Fitting a nanobody to a pyruvate:ferredoxin oxidoreductase core domain

The surface this nanobody covers spans helices, a strand and nearby loops, where hydrophobic side chains lie among acidic and basic ones. It belongs to a bacterial pyruvate:ferredoxin oxidoreductase core domain-containing protein, and the sequence shown may be just one domain of it.

Target: MNDKAHNKLVTRLVDKIRKNASEIIEIEEIYTEDAEVILVSFGISARICRYILDQARKEGLKVGLLRFITVWPFPEERIRKLAEHIRAFVVVEINLGQIVFEVERAAGGQCDTFLIPHAGGHIHDPQKVWERVKKFFK

Starting nanobody: QVQLVESGGGLVQVGGSLRLSCVVSGSVDDLLMLGWYRQAPGKRREMVADILWNGIPAYAGSVKGRFTISRDNAKKTSYLQMNNVKPEDTGVYYCRLRDDGGYWGQGTQVTVSS

The two are predicted to dock like this:
């Protein structure tokens, strides 16, 4: 067997797996390129995070948004890359906290990861979420 | 003022056990995420374990199955039970709170001896 042909086949298989992962991962990003803090949302929290994003940018706070359309497969590489240039991810979420841990793991200690849960059984009040988000810039 | 005070550090033999405690005091709303980090000499501070307000934990791969994080919300305390310790576990262990901001304790030394 030709070593060059074998390496080419292995390379093709690896590239196919990577391409398929990227085609399955569905995320939306808004203003993440110049963000200091990125809000992470999925499901019903997306609407409140978009409102917070718009309010923050009107006030000159460099907030970005990362919205998961699908959670699995998880976008580890993109989160790791974003973590190189931001101060924190802030996960706004109703769930049991698994997304915040996956974001923290993917960030690899390059930035902080915080949680704003639906927390303690409270419905996400947009004003309370906004007040917490502002604290990250003080 | 939020303060985090670690205790329970010290010398422990390889294969032994040690329990760290962190008491949180001061004005803080929810104690959303409590955690333990460690720093070995010449290395960066690394996450060891986290626990959410609802008791769900996460662990670094290097300690999974050997260390257990827990919390007592009434006492505003987190615990790190370190079992089957290894020389690589030597370092300063820091308590961390992430709530409306991030807070650190002063650290407690753990030294694993053969």
């Amino acid at each position: 067997m030709n070593d060059k042909a074998h390496n080419k086949l292995v390379t093709r298989l690896v590239d196919k797996i990577r391409k398929n992962a990227s085609e399955i991962i569905e995320i939306e990003e808004i203003y993440t390129e110049d963000a200091e803090v990125i809000l992470v949302s999925f499901g019903i929290s997306a609407r409140i995070c978009r409102y917070i994003l718009d309010q923050a940018r009107k006030e000159g706070l460099k907030v970005g948004l990362l919205r998961f359309i699908t959670v699995w497969p998880f976008p580890e590489e993109r989160i790791r890359k974003l973590a190189e240039h931001i101060r924190a991810f802030v996960v706004v979420e109703i769930n049991l906290g698994q997304i915040v841990f996956e974001v923290e793991r993917a960030a690899g200690g390059q930035c902080d990861t915080f949680l704003i849960p639906h927390a303690g059984g409270h419905i996400h009040d947009p004003q309370k979420v906004w007040e917490r988000v502002k604290k990250f810039f003080k | 003022q939020v303060q985090l005070v670690e205790s329970g550090g010290g010398l422990v033999q390889v294969g032994g056990s040690l329990r760290l405690s962190c008491v949180v005091s001061g004005s803080v709303d929810d104690l959303l995420m409590l955690g333990w980090y460690r720093q070995a000499p010449g290395k960066r501070r690394e996450m060891v374990a986290d626990i959410l307000w609802n008791g769900i934990p996460a662990y670094a791969g290097s300690v999974k199955g050997r260390f257990t994080i827990s919390r007592d919300n009434a006492k505003k305390t987190s615990y790190l039970q370190m079992n089957n310790v290894k020389p690589e576990d030597t370092g300063v262990y820091y308590c961390r709170l992430r709530d409306d901001g991030g807070y650190w304790g002063q650290g407690t030394q753990v030294t694993v001896s053969s």

All structures here are predicted, and each verdict on binding is computed from their interfaces rather than measured. Numbering runs sequentially along each chain and follows no antibody scheme. Every step makes replacements in the baseline, the best nanobody so far. Residues belong to the nanobody unless identified as the target's.

Problem 1. What follows from changing D to A at position 30 in CDR1, D to Y at position 50 and I to L at position 56 in CDR2, and G to E at position 101 in CDR3?

Solution. The modelled interface deteriorates sharply, and the nanobody can no longer be placed reliably. In the baseline, D30 forms a salt bridge with target R132, D50 lies against target F101, I56 meets target L96, and G101 grazes target F114. Alanine cannot keep the bridge, and tyrosine or glutamate may crowd the aromatic rings, but these effects cannot be separated. The starting design stays.

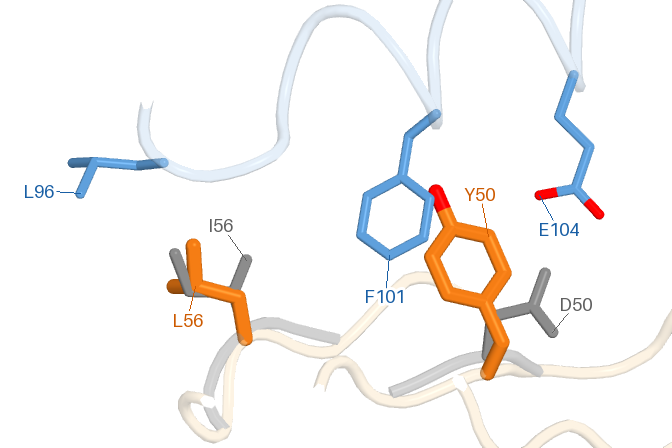
D to Y at position 50 and I to L at position 56 are overlaid on the baseline pose, with old side chains gray, new ones orange, and target L96, F101 and E104 blue. Only one of the repeated predictions is pictured each time, with dashes for its possible hydrogen bonds; the description keeps to bonds found in a majority of the models.

Problem 2. How does CDR3 respond to R to N at position 96 and R to W at position 98?

Solution. This is a far poorer predicted binder, with no dependable pose, and it is dropped. R96 pairs with target D112, while R98 pairs with target E104, hydrogen-bonds to the backbone of target T113 and rests on target F114. Neutral side chains probably leave those acids without suitable partners.

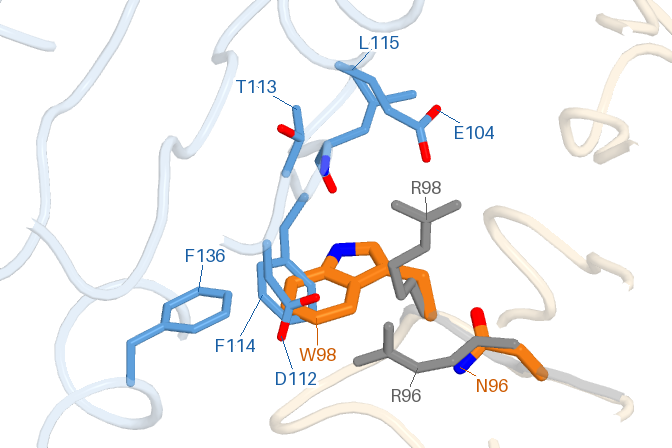
R to N at position 96 and R to W at position 98 are overlaid on the baseline pose near target E104, D112, T113 and F114.

Problem 3. What is the effect of L to I at position 32 in CDR1 and I to V at position 56 in CDR2?

Solution. The modelled interface improves, and both replacements enter the baseline. L32 lies against target P117, and I32 reaches target L115 as well, as does the unchanged L52. The shorter V56 gives up target L96 and only brushes target F101. Closer hydrophobic packing around target L115 may explain the gain, though neither replacement is tested alone.

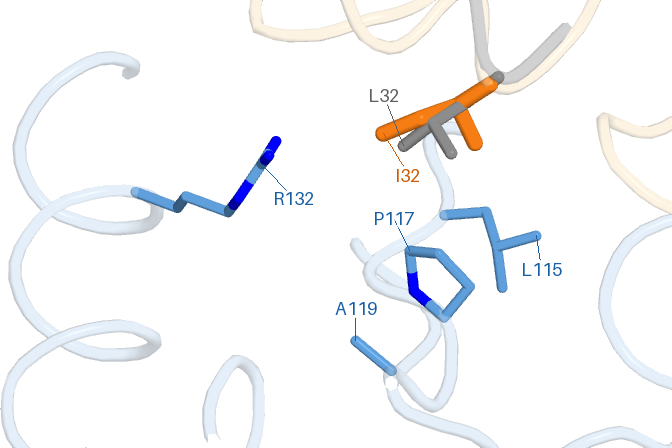
L to I at position 32 is shown with target L115, P117, A119 and R132.

Problem 4. This step combines L to N at position 52, N to E at position 54, D to G at position 100 and G to D at position 101. How does it fare?

Solution. The modelled interface deteriorates badly, leaving no trustworthy pose, so the baseline stands. L52 in CDR2 sits among target G97, V100, F101 and L115, a nonpolar patch that probably suits asparagine poorly. Removing D100 from CDR3 also removes its salt bridge to target K135. N54 and G101 have little contact to lose.

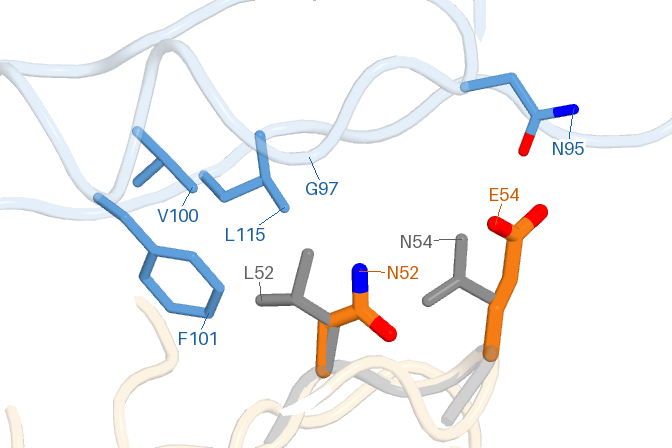
L to N at position 52 and N to E at position 54 are overlaid on the baseline pose near target G97, V100, F101 and L115.

Problem 5. What does A to D at position 58 in CDR2 do by itself?

Solution. It gives a much poorer predicted binder whose placement is uncertain, and alanine stays. A58 rests against the ring of target F101. A charge here may be costly in this baseline, where the acidic D50 already lies against the same ring and close to target E104.

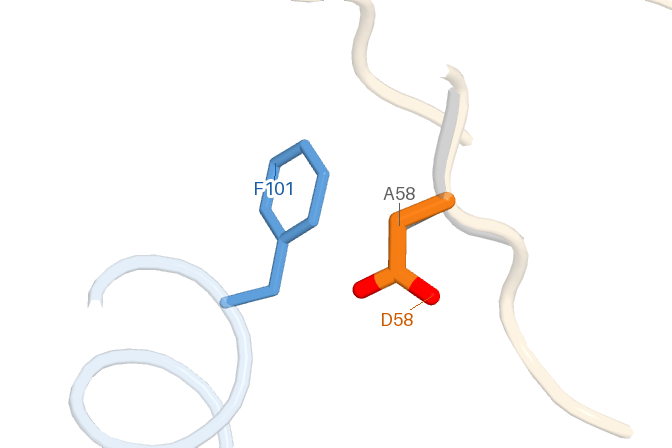
A to D at position 58 is overlaid on the baseline pose beside target F101.

Problem 6. What happens with L to W at position 52 and D to M at position 100?

Solution. The modelled interface deteriorates greatly, no reliable pose emerges, and neither replacement is kept. Tryptophan may be too large for the space leucine fills beside target V100, F101 and L115. Methionine cannot reproduce the charge pairing of D100 with target K135, so either change could be responsible.

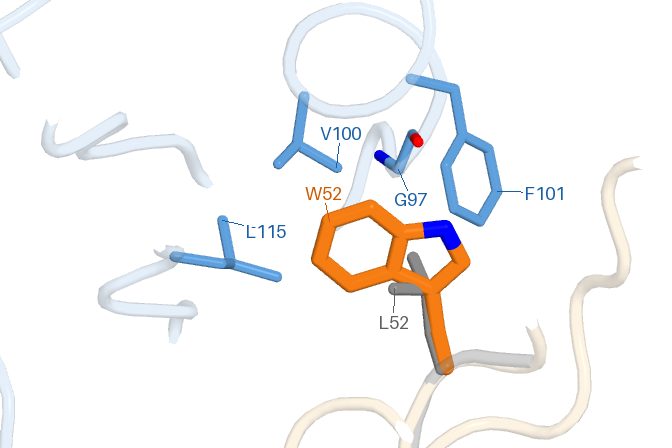
L to W at position 52 is overlaid on the baseline pose among target G97, V100, F101 and L115.

Problem 7. How does CDR2 take D to E at position 50 with A to P at position 58?

Solution. The result is a far poorer predicted binder with an unresolved pose, and the baseline holds. Both original residues touch target F101. Glutamate keeps a negative charge near target E104 and adds length, while proline may distort the backbone.

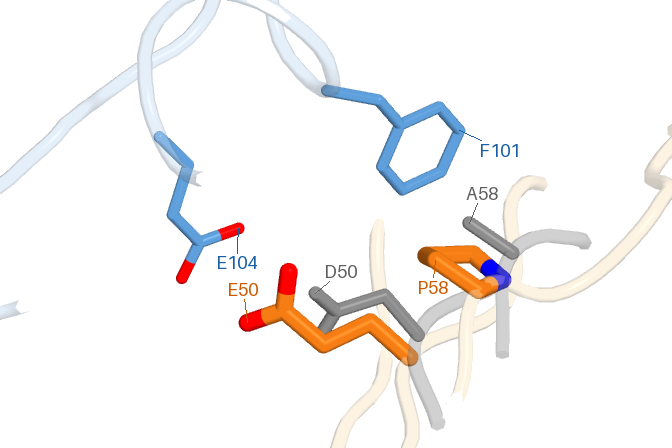
D to E at position 50 and A to P at position 58 appear with target F101 and E104.

Problem 8. What comes of M to Y at position 33, D to H at position 50, A to V at position 58 and D to E at position 100?

Solution. The modelled interface deteriorates severely, and the set is discarded. M33 in CDR1 lies on target V100 and L115, D50 and A58 meet target F101, and D100 pairs with target K135. Every new side chain is larger, so crowding is plausible, but the pose is too uncertain to show where.

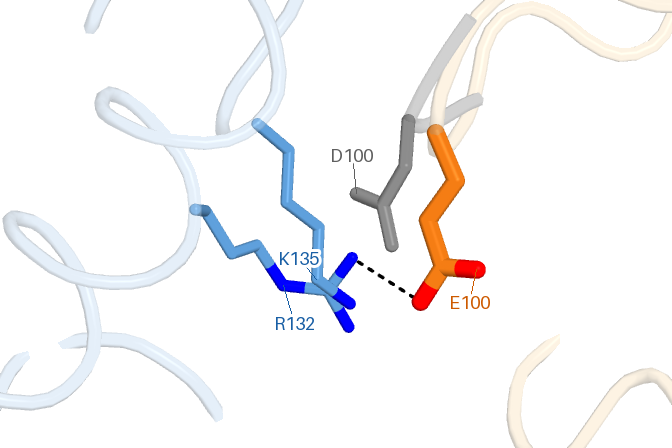
D to E at position 100 appears with target R132 and K135.

Problem 9. Consider L to I at position 52, W to I at position 53, A to I at position 58 and D to P at position 99. What is the outcome?

Solution. A much poorer predicted binder results, without a credible pose, and nothing is carried forward. The original CDR2 residues cover a patch that includes target F101, L115 and P117, while D99 in CDR3 pairs with target R132. Isoleucine preserves hydrophobicity but alters shape, and proline restricts the backbone. The loss cannot be pinned on any one replacement.

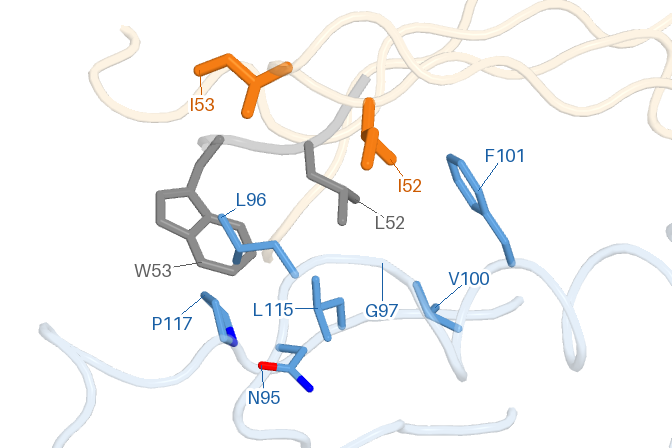
L to I at position 52 and W to I at position 53 are shown with target L96, V100, F101, L115 and P117.

Problem 10. Where does P to T at position 57 in CDR2 leave the design?

Solution. The modelled interface is essentially unchanged, and the baseline keeps proline. Either residue only skims target F101, which suggests that this side chain contributes little.

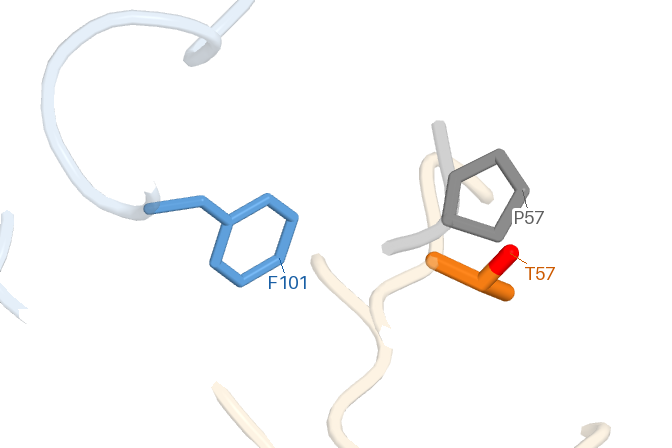
P to T at position 57 is shown beside target F101.

Problem 11. What does D to N at position 50 do alone?

Solution. Predicted binding stays about level, so the baseline retains D50. Asparagine keeps the contact with target F101 and trades the like-charge encounter with target E104 for a hydrogen bond. That looks favorable, and the contacts do not explain why no gain follows.

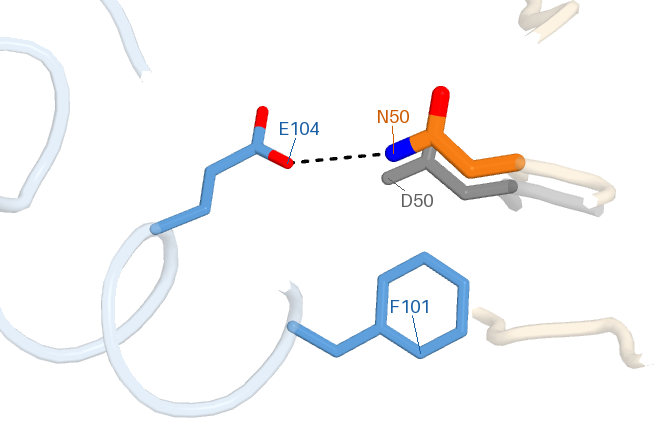
D to N at position 50 is shown with target F101 and E104.

Problem 12. What follows from R to L at position 96 and G to K at position 101?

Solution. The modelled interface deteriorates steeply, the pose becomes unreliable, and both are rejected. As in step 2, the R96 salt bridge to target D112 is removed. A lysine at position 101, where glycine lightly touches target F114, apparently does not compensate and may itself be too bulky.

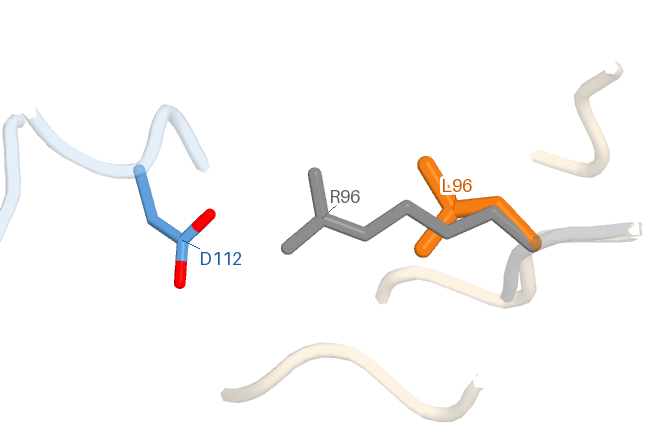
R to L at position 96 is overlaid on the baseline pose beside target D112.

Problem 13. How does the design fare with I to Y at position 32 and D to Y at position 99?

Solution. It is a far poorer predicted binder, and the baseline stands. Y32 keeps target P117 and reaches target R132, but loses target L115. Y99 leans on target R132 where D99 forms a salt bridge. The new ring contacts seem not to repay what is given up.

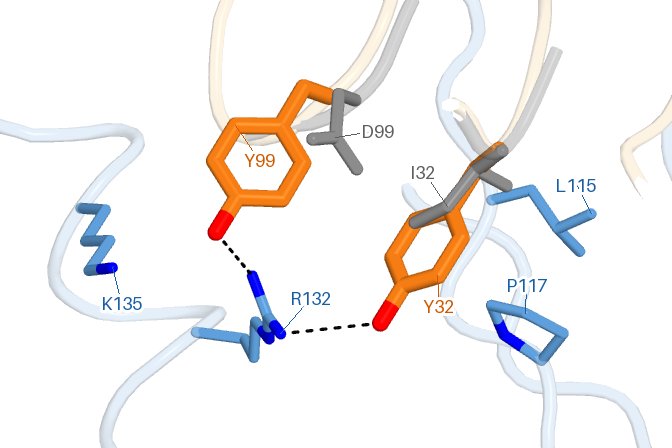
I to Y at position 32 and D to Y at position 99 appear with target L115, P117, R132 and K135.

Problem 14. What is the effect of I to M at position 32, D to R at position 50, D to Y at position 100 and G to L at position 101?

Solution. The modelled interface deteriorates heavily, with no convincing placement, and the set is dropped. Tyrosine cannot form the salt bridge to target K135. The other replacements may disturb the fit of position 32 on target L115 and P117, or add too much bulk near target F101 and F114.

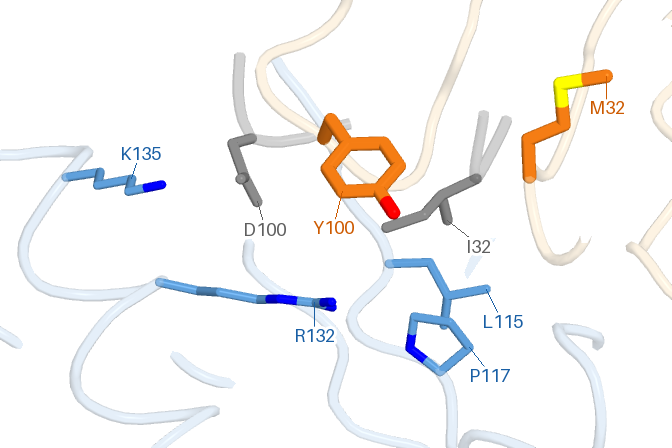
D to Y at position 100 and I to M at position 32 appear with target L115, P117, R132 and K135.

Problem 15. This step combines D to N at position 50, A to D at position 58, D to N at position 99 and G to S at position 102. How does it fare?

Solution. It is a better predicted binder and becomes the baseline. N50 and D58 both lie against target F101, and D58 adds a salt bridge to target R105. In CDR3, S102 settles on target F114, which glycine only grazes. N99 loses the bridge to target R132 and keeps only faint contacts.

The same D58 is very damaging alone in step 5, and N50 alone is neutral in step 11. Perhaps removing the charge at position 50 makes an acid at position 58 tolerable, though the CDR3 replacements could also contribute.

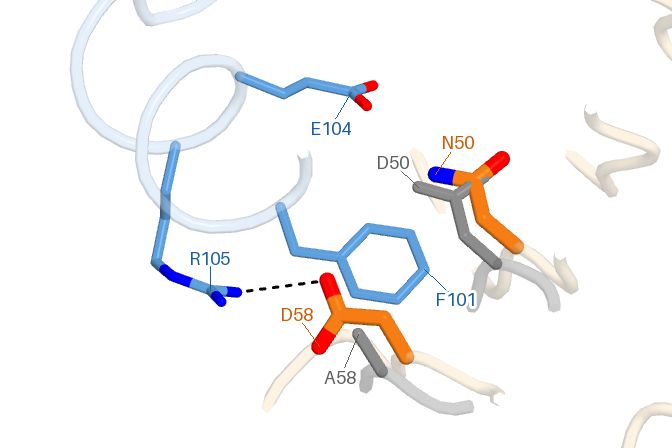
D to N at position 50 and A to D at position 58 are shown with target F101, E104 and R105.

Problem 16. What comes of I to V at position 32, L to M at position 52, W to N at position 53 and N to A at position 99?

Solution. The modelled interface deteriorates sharply, its geometry is left in doubt, and none of these is kept. I32, L52 and W53 together cover target V100, F101, L115 and P117. Making them respectively shorter, more flexible and more polar probably loosens that cover. N99 has only marginal contacts at stake.

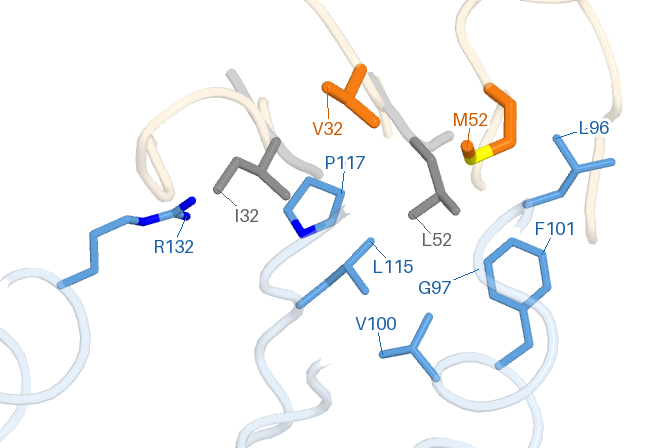
L to M at position 52 and I to V at position 32 are shown with target V100, F101, L115 and P117.

Problem 17. What does W to I at position 53 do by itself?

Solution. The modelled interface improves, and I53 joins the baseline. Tryptophan rests on target P117, whereas isoleucine only brushes target L96 and P117. Meanwhile L52 gains contact with target L96, and N50 loses target F101. The smaller residue may let CDR2 settle differently, though the contacts do not fully explain the gain. Its presence in step 9 shows that a losing combination can contain a replacement that helps in another setting.

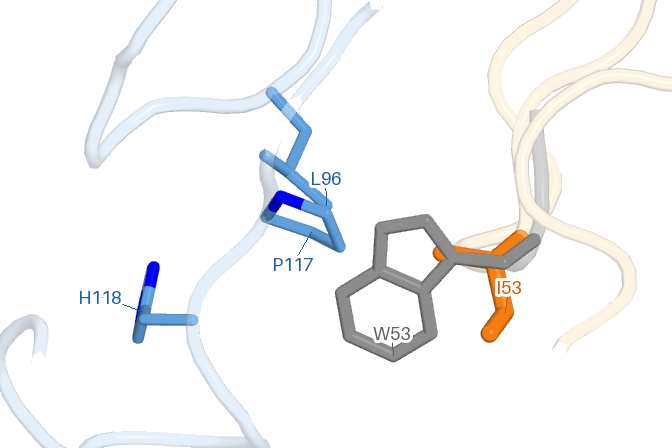
W to I at position 53 is shown with target L96, P117 and H118.

The best design overall comes from step 17: QVQLVESGGGLVQVGGSLRLSCVVSGSVDDLIMLGWYRQAPGKRREMVANILINGVPDYAGSVKGRFTISRDNAKKTSYLQMNNVKPEDTGVYYCRLRNDGSYWGQGTQVTVSS

It carries I32, N50, I53, V56, D58, N99 and S102. Its interface is modelled with confidence, and it is a far better predicted binder than the starting nanobody.

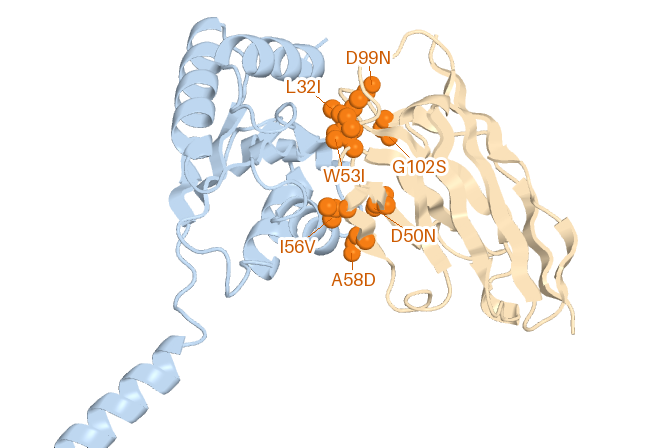
The whole final complex shows the target in pale blue and the nanobody in pale orange, with side chains that differ from the start as orange spheres.

For this target, the predictions favor medium-sized hydrophobic side chains on the nonpolar patch: I32, M33 and L52 cover target L96, V100, F101, L115 and P117. Isoleucine is preferred to tryptophan at position 53 in the final setting, where N54 meets target L96 and the small S102 meets target F114.

Around that patch, they favor complementary charges. R96 and R98 face target D112 and E104, and framework Y37 hydrogen-bonds to the latter. D29 and D100 pair with target K135, and D30 with target R132. D58 pairs with target R105, but appears in an improved design only alongside N50, N99 and S102.

The predictions disfavor designs that remove the CDR3 arginines, replace L52 or D100, enlarge position 50 or G101, or add D58 while D50 remains. Most of those warnings come from combined replacements, so they are less certain for any single position.